# Interface edits in a minibinder against a DUF5017 domain-containing protein

The starting design is a 79-residue helical minibinder, modelled against a DUF5017 domain-containing protein from Bacteroidales. All structures are computed, and each reported effect rests on a prediction rather than a measurement.

Target: MKHLYTILFLIPLFFVASCDDVLKEVDFSVTTEKTSYTVGEEVVFNIVNAPDWVTFYSGEEGKSYPDSYGASIKNMRNELFTYSYSYSNPGTYKVVFVGGNTNYQGSKEQTVTLTLTIK

Starting design: FEMIYRMYKRVARRIPREAKKGEPYVEKARKSGNPQYIARVIRALAEILRSSKSLSRRDRRRIRMLIMLLVMMIRILAQ

Predicted starting complex, target first:
Amino acid sequence: MKHLYTILFLIPLFFVASCDDVLKEVDFSVTTEKTSYTVGEEVVFNIVNAPDWVTFYSGEEGKSYPDSYGASIKNMRNELFTYSYSYSNPGTYKVVFVGGNTNYQGSKEQTVTLTLTIK
Amino acid sequence: FEMIYRMYKRVARRIPREAKKGEPYVEKARKSGNPQYIARVIRALAEILRSSKSLSRRDRRRIRMLIMLLVMMIRILAQ
């Protein structure tokens, strides 16, 4: 009976380990309707094939990749198809999205960069 | 996140050269909770497991445990 109890205890651990998937490559893209916008105009970012998590960097001062802290816009439970943002100041901004897939085998990520002009 | 920070420091004491790769992301993860930085710590730890030839079985077990805890943390943040 002790050996059966030991086996029954290990079965749940095996099921937890079987949730371990092959770490998928990241292959997402981001598009916009246009590349030039005005101050206060809504920019809609279309996100195709979003991975497990996504971080957004607007390219504004203090919000630029990689030195600033990015904004987490997707976690693992949410789907992400669009993200809306507006700029308060004119300029040319290097917009960065960092997306990744993560499990206990490691993490893979992809960086997508866009350039927007705000007038 | 203090427990995860202490566990990483214990690993860093044993393998300081390899642990330096993840150190900047540990602090950013602690301050922000952003999954990106947690994931980068996981990546650094996983790379250590793949590339190191001289790790003891005990050190490998500690690193695997830390990876498991970090993955659980990302999943909790995803909730």

Binder helix 3 lies across target strand residues W53, T55, V98, T102 and E109. Helix 2 rests against the target's Y69 loop, while helix 4 reaches target M76 and Y104. Each candidate is made from, and compared with, the best design so far, called the reference.

## V71W

Binder V71, in helix 4, sits against target N103 and Y104. The edit is predicted to diminish affinity relative to the reference. Tryptophan keeps both partners and adds packing and a backbone hydrogen bond with target T102, so the contacts do not explain the loss.

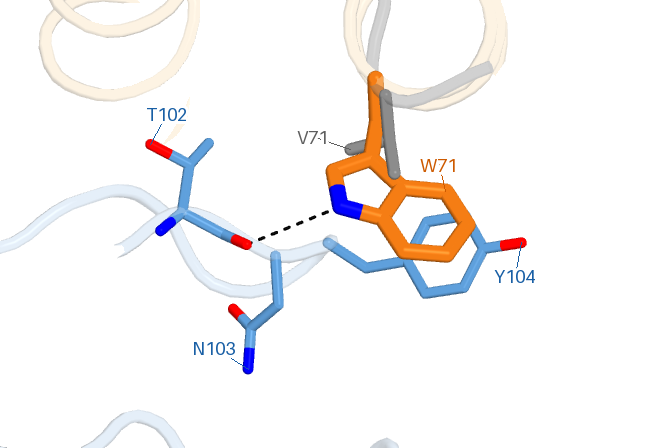
V71W beside target T102, N103 and Y104, with the old side chain gray, the new one orange and target residues blue, as in all close-ups. The close-ups each come from a single predicted structure, whose polar contacts are dashed; only those that persist from model to model count as bonds in the text.

## S32Y/R50L

Binder S32, in helix 2, contacts target Y69, and R50, in helix 3, grazes Q105. S32Y/R50L is predicted to reduce affinity greatly. The binder shifts: Y32 meets target D67 and S68 instead, L50 has no stable partner, and binder N34 loses its hydrogen bond to T55. The larger ring may displace helix 2, though neither edit is isolated.

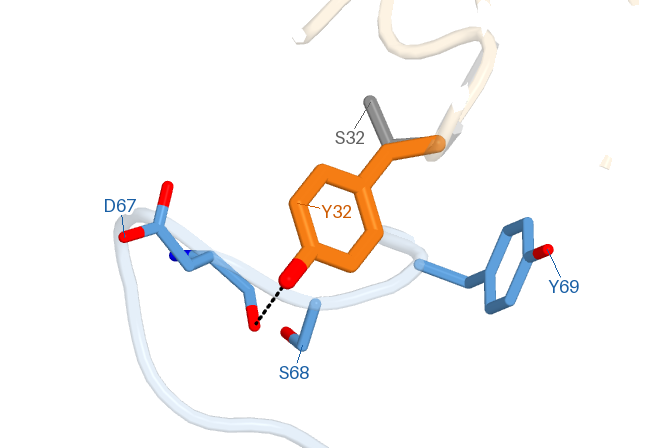
S32Y with target D67, S68 and Y69, the old binder overlaid on the new pose.

## R40W/R43S/Q79D

Binder R40 and R43, in helix 3, form salt bridges with target E109, and R40 also hydrogen-bonds to Y65. Terminal Q79 only brushes target R77. Together, these edits appear to disfavor predicted binding strongly. No reliable placement emerges, plausibly because both positive partners of E109 are gone.

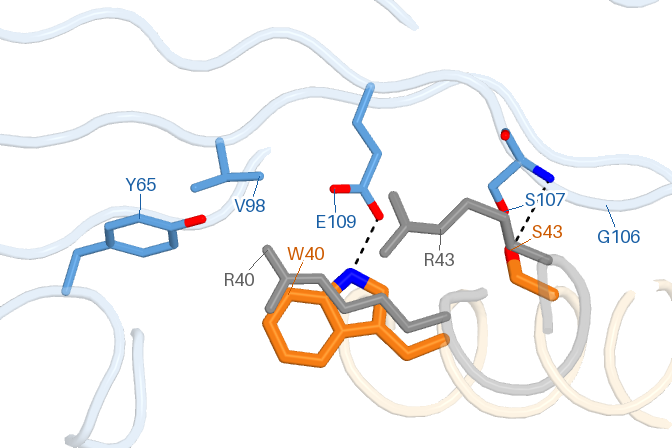
R40W and R43S with target Y65, V98, G106, S107 and E109.

## A46Y/I74Q

Binder A46, in helix 3, lightly touches target Q105 and G106, while I74, in helix 4, packs against M76 and T102. Swapped into the reference, the pair severely impairs modelled binding. Q74 keeps its neighbors and Y46 hydrogen-bonds to the backbone of target Y104 and Q105, but binder A39 and I42 lose T102. The tyrosine may prop helix 3 away, or glutamine may suit a packed site poorly.

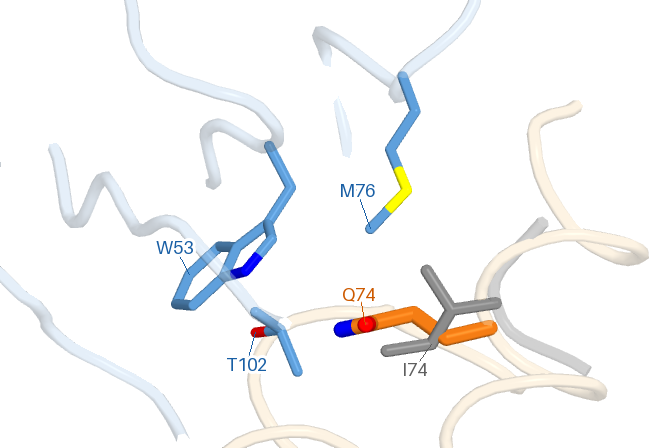
I74Q with target W53, M76 and T102.

## Q36M/I42V

In helix 3, binder Q36 lies on target W53, T55 and V98 and hydrogen-bonds to T55 and Y57, while I42 covers T102 and G106. The mutant looks like an improvement in predicted affinity and becomes the reference. Both new residues keep the packing, although position 36 gives up its hydrogen bonds. Nearby, binder P35 gains target S72 and Y37 settles on Y69. Methionine probably suits this largely nonpolar patch, but valine may also contribute.

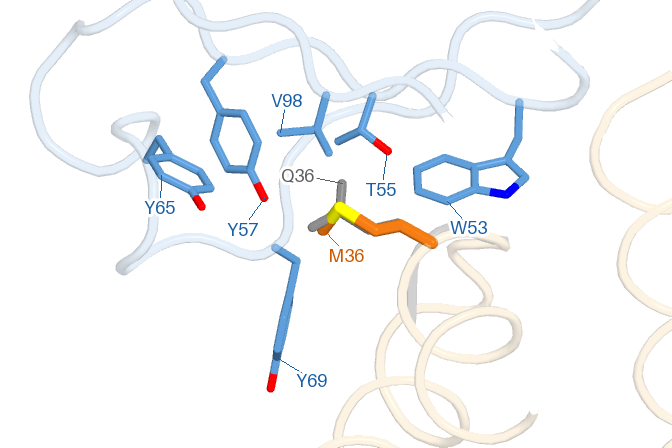
Q36M with target W53, T55, Y57, Y65, Y69 and V98.

## F1M

F1, at the binder's N-terminus, makes no consistent contact with the target. In the prediction, the F1M variant looks like a much better binder than the reference, and it is carried forward. M1 has no lasting contact either, so the interface offers no explanation.

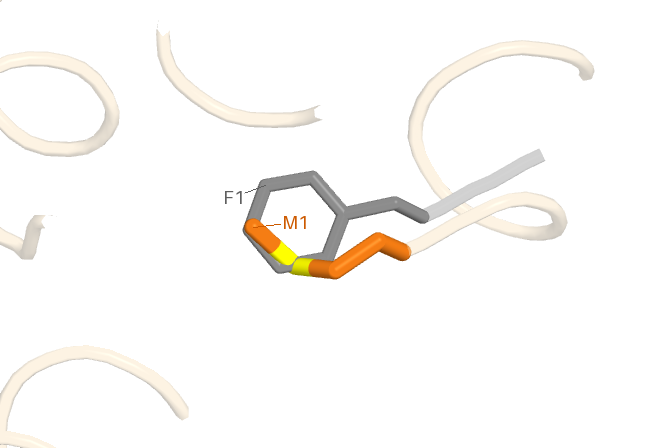
F1M, with no target residue close enough to draw.

## M36I/R50V/M68Q

Binder M36 covers target W53, T55 and V98, R50 now hydrogen-bonds to the Q105 backbone, and M68, in helix 4, touches Y104. Predicted affinity is roughly retained, and the reference stands. I36 and Q68 keep the same partners, while V50 loses contact. Binder Y37 and R40 regain earlier hydrogen bonds to target Y57 and Y65, respectively. Isoleucine seems an adequate nonpolar substitute, though opposing effects could cancel.

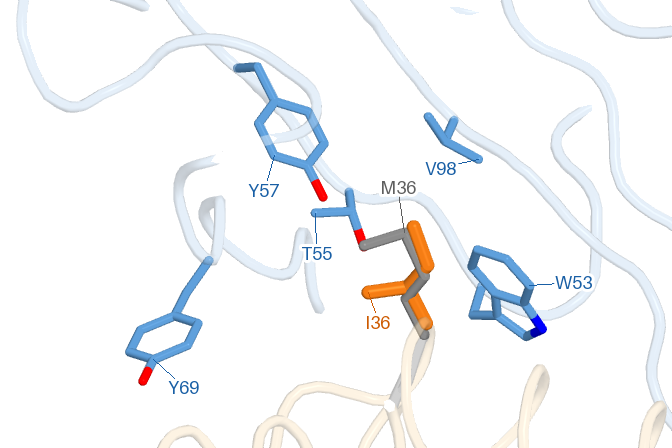
M36I with target W53, T55, Y57, Y69 and V98.

## R43K/A44V/I74V

Binder R43 pairs with target E109, neighboring A44 has no regular target contact, and I74 rests on T102. The combination is predicted to enhance affinity and becomes the reference. K43 gives up the salt bridge and only skims G106 and S107, while V44 stays off the interface. V74 keeps T102, and both it and binder A78 now reach target W53. The shorter side chain may let helix 4 sit closer, but the credit cannot be divided.

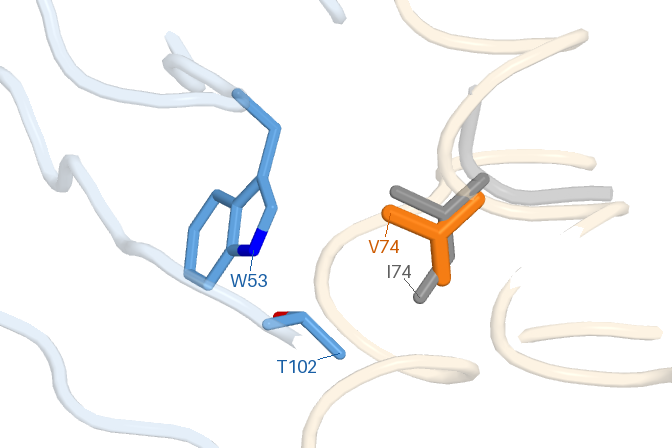
I74V with target W53 and T102.

## M36S

Binder M36 spans target W53, T55 and V98. Taken on its own, M36S appears to disfavor binding in the model. Serine reaches only W53, and is probably too small and polar to cover the patch.

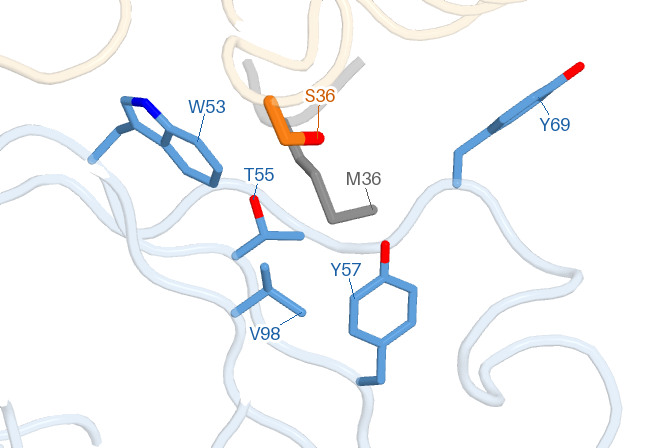
M36S with target W53, T55, Y57, Y69 and V98.

## K28I/A39F/R40W

Binder K28, in helix 2, leans on target Y69. In helix 3, A39 fits against W53 and T102, and R40 pairs with E109. Swapped into the reference, these edits sharply impair predicted binding, and the model finds no dependable pose. Crowding at position 39 and loss of the salt bridge are both plausible causes.

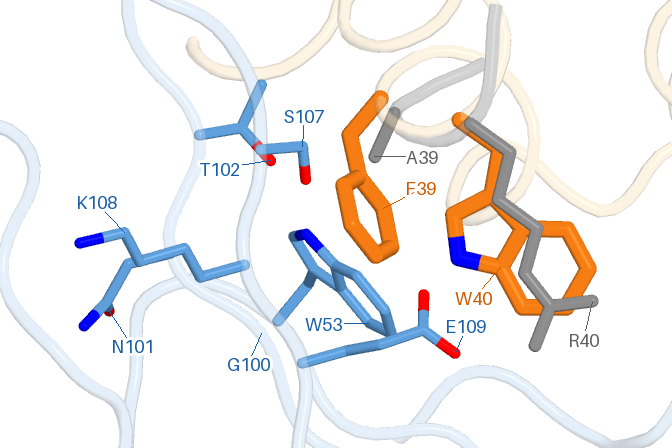
A39F and R40W, overlaid on the earlier pose, with target W53, T102, S107 and E109 among the residues drawn.

## K31F/M36T

Binder K31, in helix 2, lies against target Y69, and M36 covers W53, T55 and V98. The modelled mutant looks like a large step backward. F31 hardly reaches Y69, while T36 keeps W53 and hydrogen-bonds to T55 but loses V98. Binder L77 also loses its backbone hydrogen bond to target K74. The new polar bond apparently cannot make up for thinner packing at the edited sites.

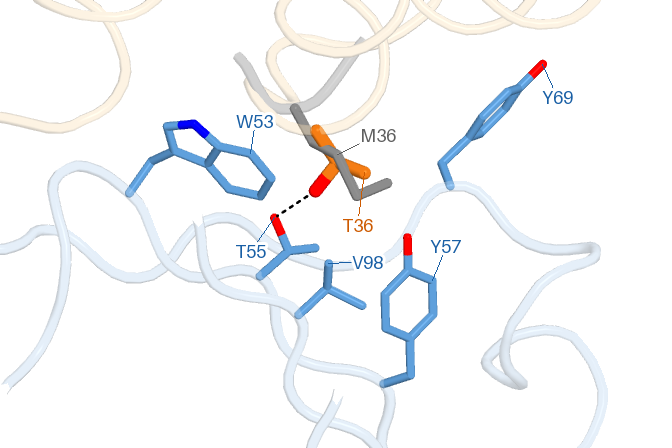
M36T with target W53, T55, Y57, Y69 and V98.

## I4L/K31R/M36P

Binder I4, in helix 1, lies off the interface, K31 touches target Y69, and M36 occupies the W53, T55 and V98 patch. The variant is predicted to be a worse binder than the reference. L4 stays clear of the target, R31 adds a hydrogen bond to Y69, and P36 extends to Y57 and Y65. However, binder K28 and S32 lose Y69, and N34 trades T55 for Y57. Proline directly after P35 may reshape the start of helix 3.

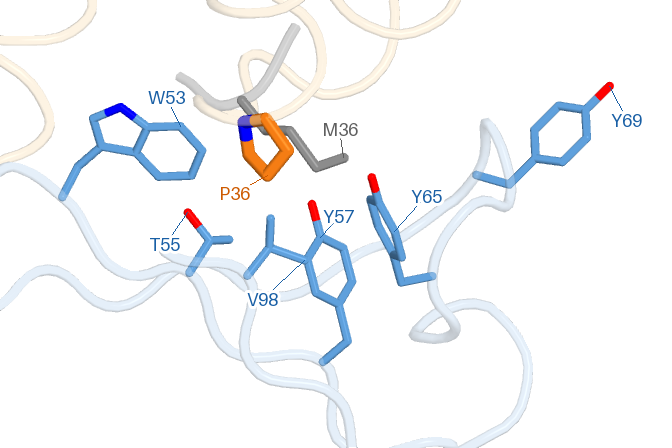
M36P with target W53, T55, Y57, Y65, Y69 and V98.

## M68R

Binder M68 rests on target Y104. With M68R, predicted affinity is essentially retained, and the reference is unchanged. Arginine also lies against Y104, suggesting a site exposed enough to accept a charge.

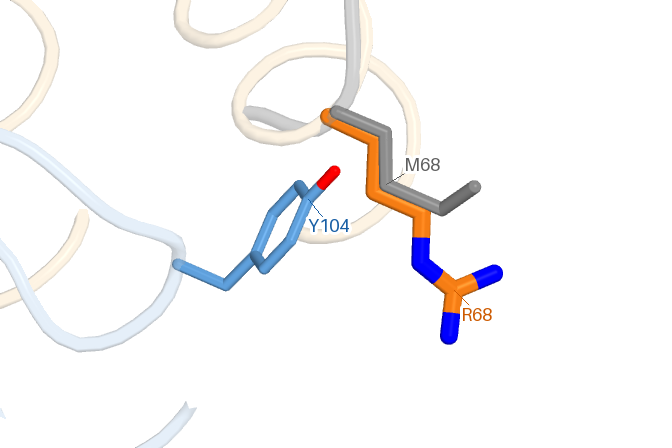
M68R with target Y104.

## A39I

The methyl group of binder A39 sits against target W53 and T102. A39I is predicted to reduce affinity drastically, leaving no credible pose. This single edit suggests that the space is too tight for a branched side chain, even a nonpolar one.

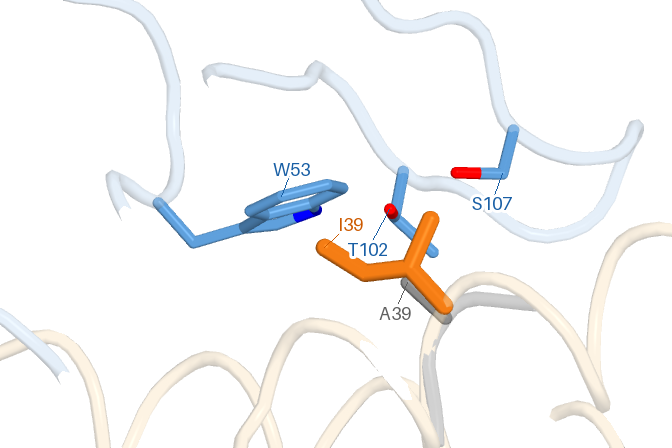
A39I, overlaid on the earlier pose, with target W53, T102 and S107.

## A39K/L77I

Binder A39 contacts target W53 and T102, and the backbone of L77, in helix 4, hydrogen-bonds to K74. The pair appears to disfavor modelled binding heavily, and the binder cannot be placed with confidence. As with phenylalanine and isoleucine, excess bulk at position 39 is the likely cause, although L77I is not tested alone.

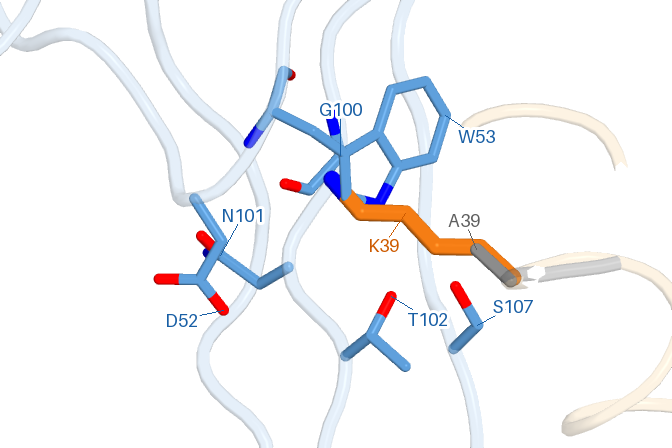
A39K, overlaid on the earlier pose, with target D52, W53, G100, N101, T102 and S107.

## M68I

Binder M68 has target Y104 as its partner. Swapped into the reference, M68I does not appreciably alter predicted binding and is not kept. Isoleucine holds Y104 and adds target P12. Along with the glutamine and arginine variants, it points to a permissive position.

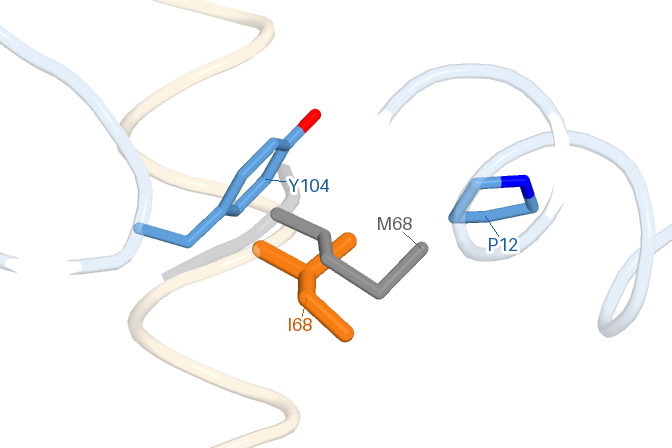
M68I with target P12 and Y104.

## Y37I

Binder Y37, in helix 3, packs against target Y69 and hydrogen-bonds to its backbone. The mutant looks like a step backward in predicted affinity. Isoleucine still touches Y69 but loses the hydrogen bond, so tyrosine's hydroxyl and broad ring probably serve this loop better.

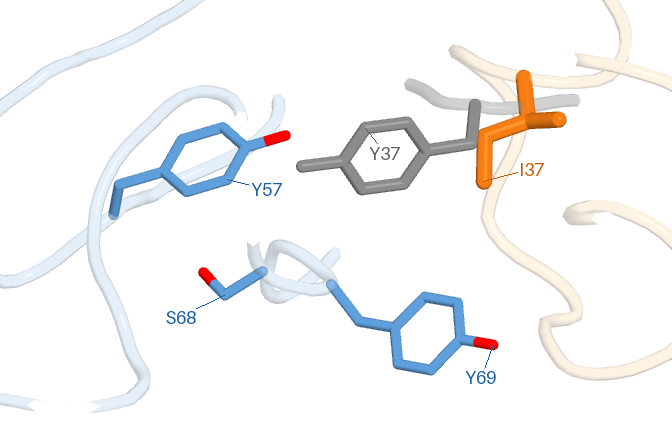
Y37I with target Y57, S68 and Y69.

## The final design

The best design carries F1M/Q36M/I42V/R43K/A44V/I74V. Its interface is modelled with confidence, and it is predicted to bind far better than the starting design.

Final design: MEMIYRMYKRVARRIPREAKKGEPYVEKARKSGNPMYIARVVKVLAEILRSSKSLSRRDRRRIRMLIMLLVMMVRILAQ

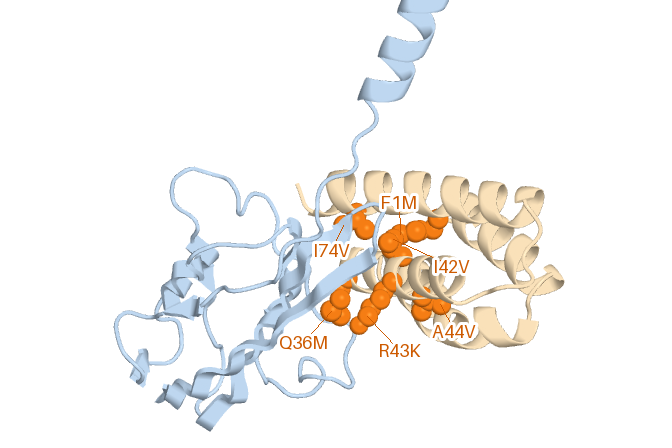
The final complex, with the target pale blue, the binder pale orange and the side chains that differ from the start as orange spheres.

## What the predictions favor against this target

The predictions favor close packing around target W53 and T102. Binder position 39 is best left as alanine, since every larger residue tried accompanies loss of the pose. Position 36 suits methionine, or perhaps isoleucine, covering W53, T55 and V98. Serine fares worse there, as do combinations containing threonine or proline. Valines at 42, 71 and 74 complete the packing along the target surface from W53 and T102 to G106.

On one flank, the target's Y69 loop is held by binder K28, K31, S32, N34 and Y37, with tyrosine preferred over isoleucine at 37. On the other, target E109 pairs with binder R40, which seems worth keeping, although it is never changed alone. The salt bridge from position 43 appears dispensable, and position 68 accepts varied chemistry. Methionine is favored at position 1 for reasons the contacts do not reveal.

Added bulk is the main thing to avoid. Tryptophan at 71 and the candidates with tyrosine at 32 or 46 all make new hydrogen bonds, yet all are predicted to bind less well.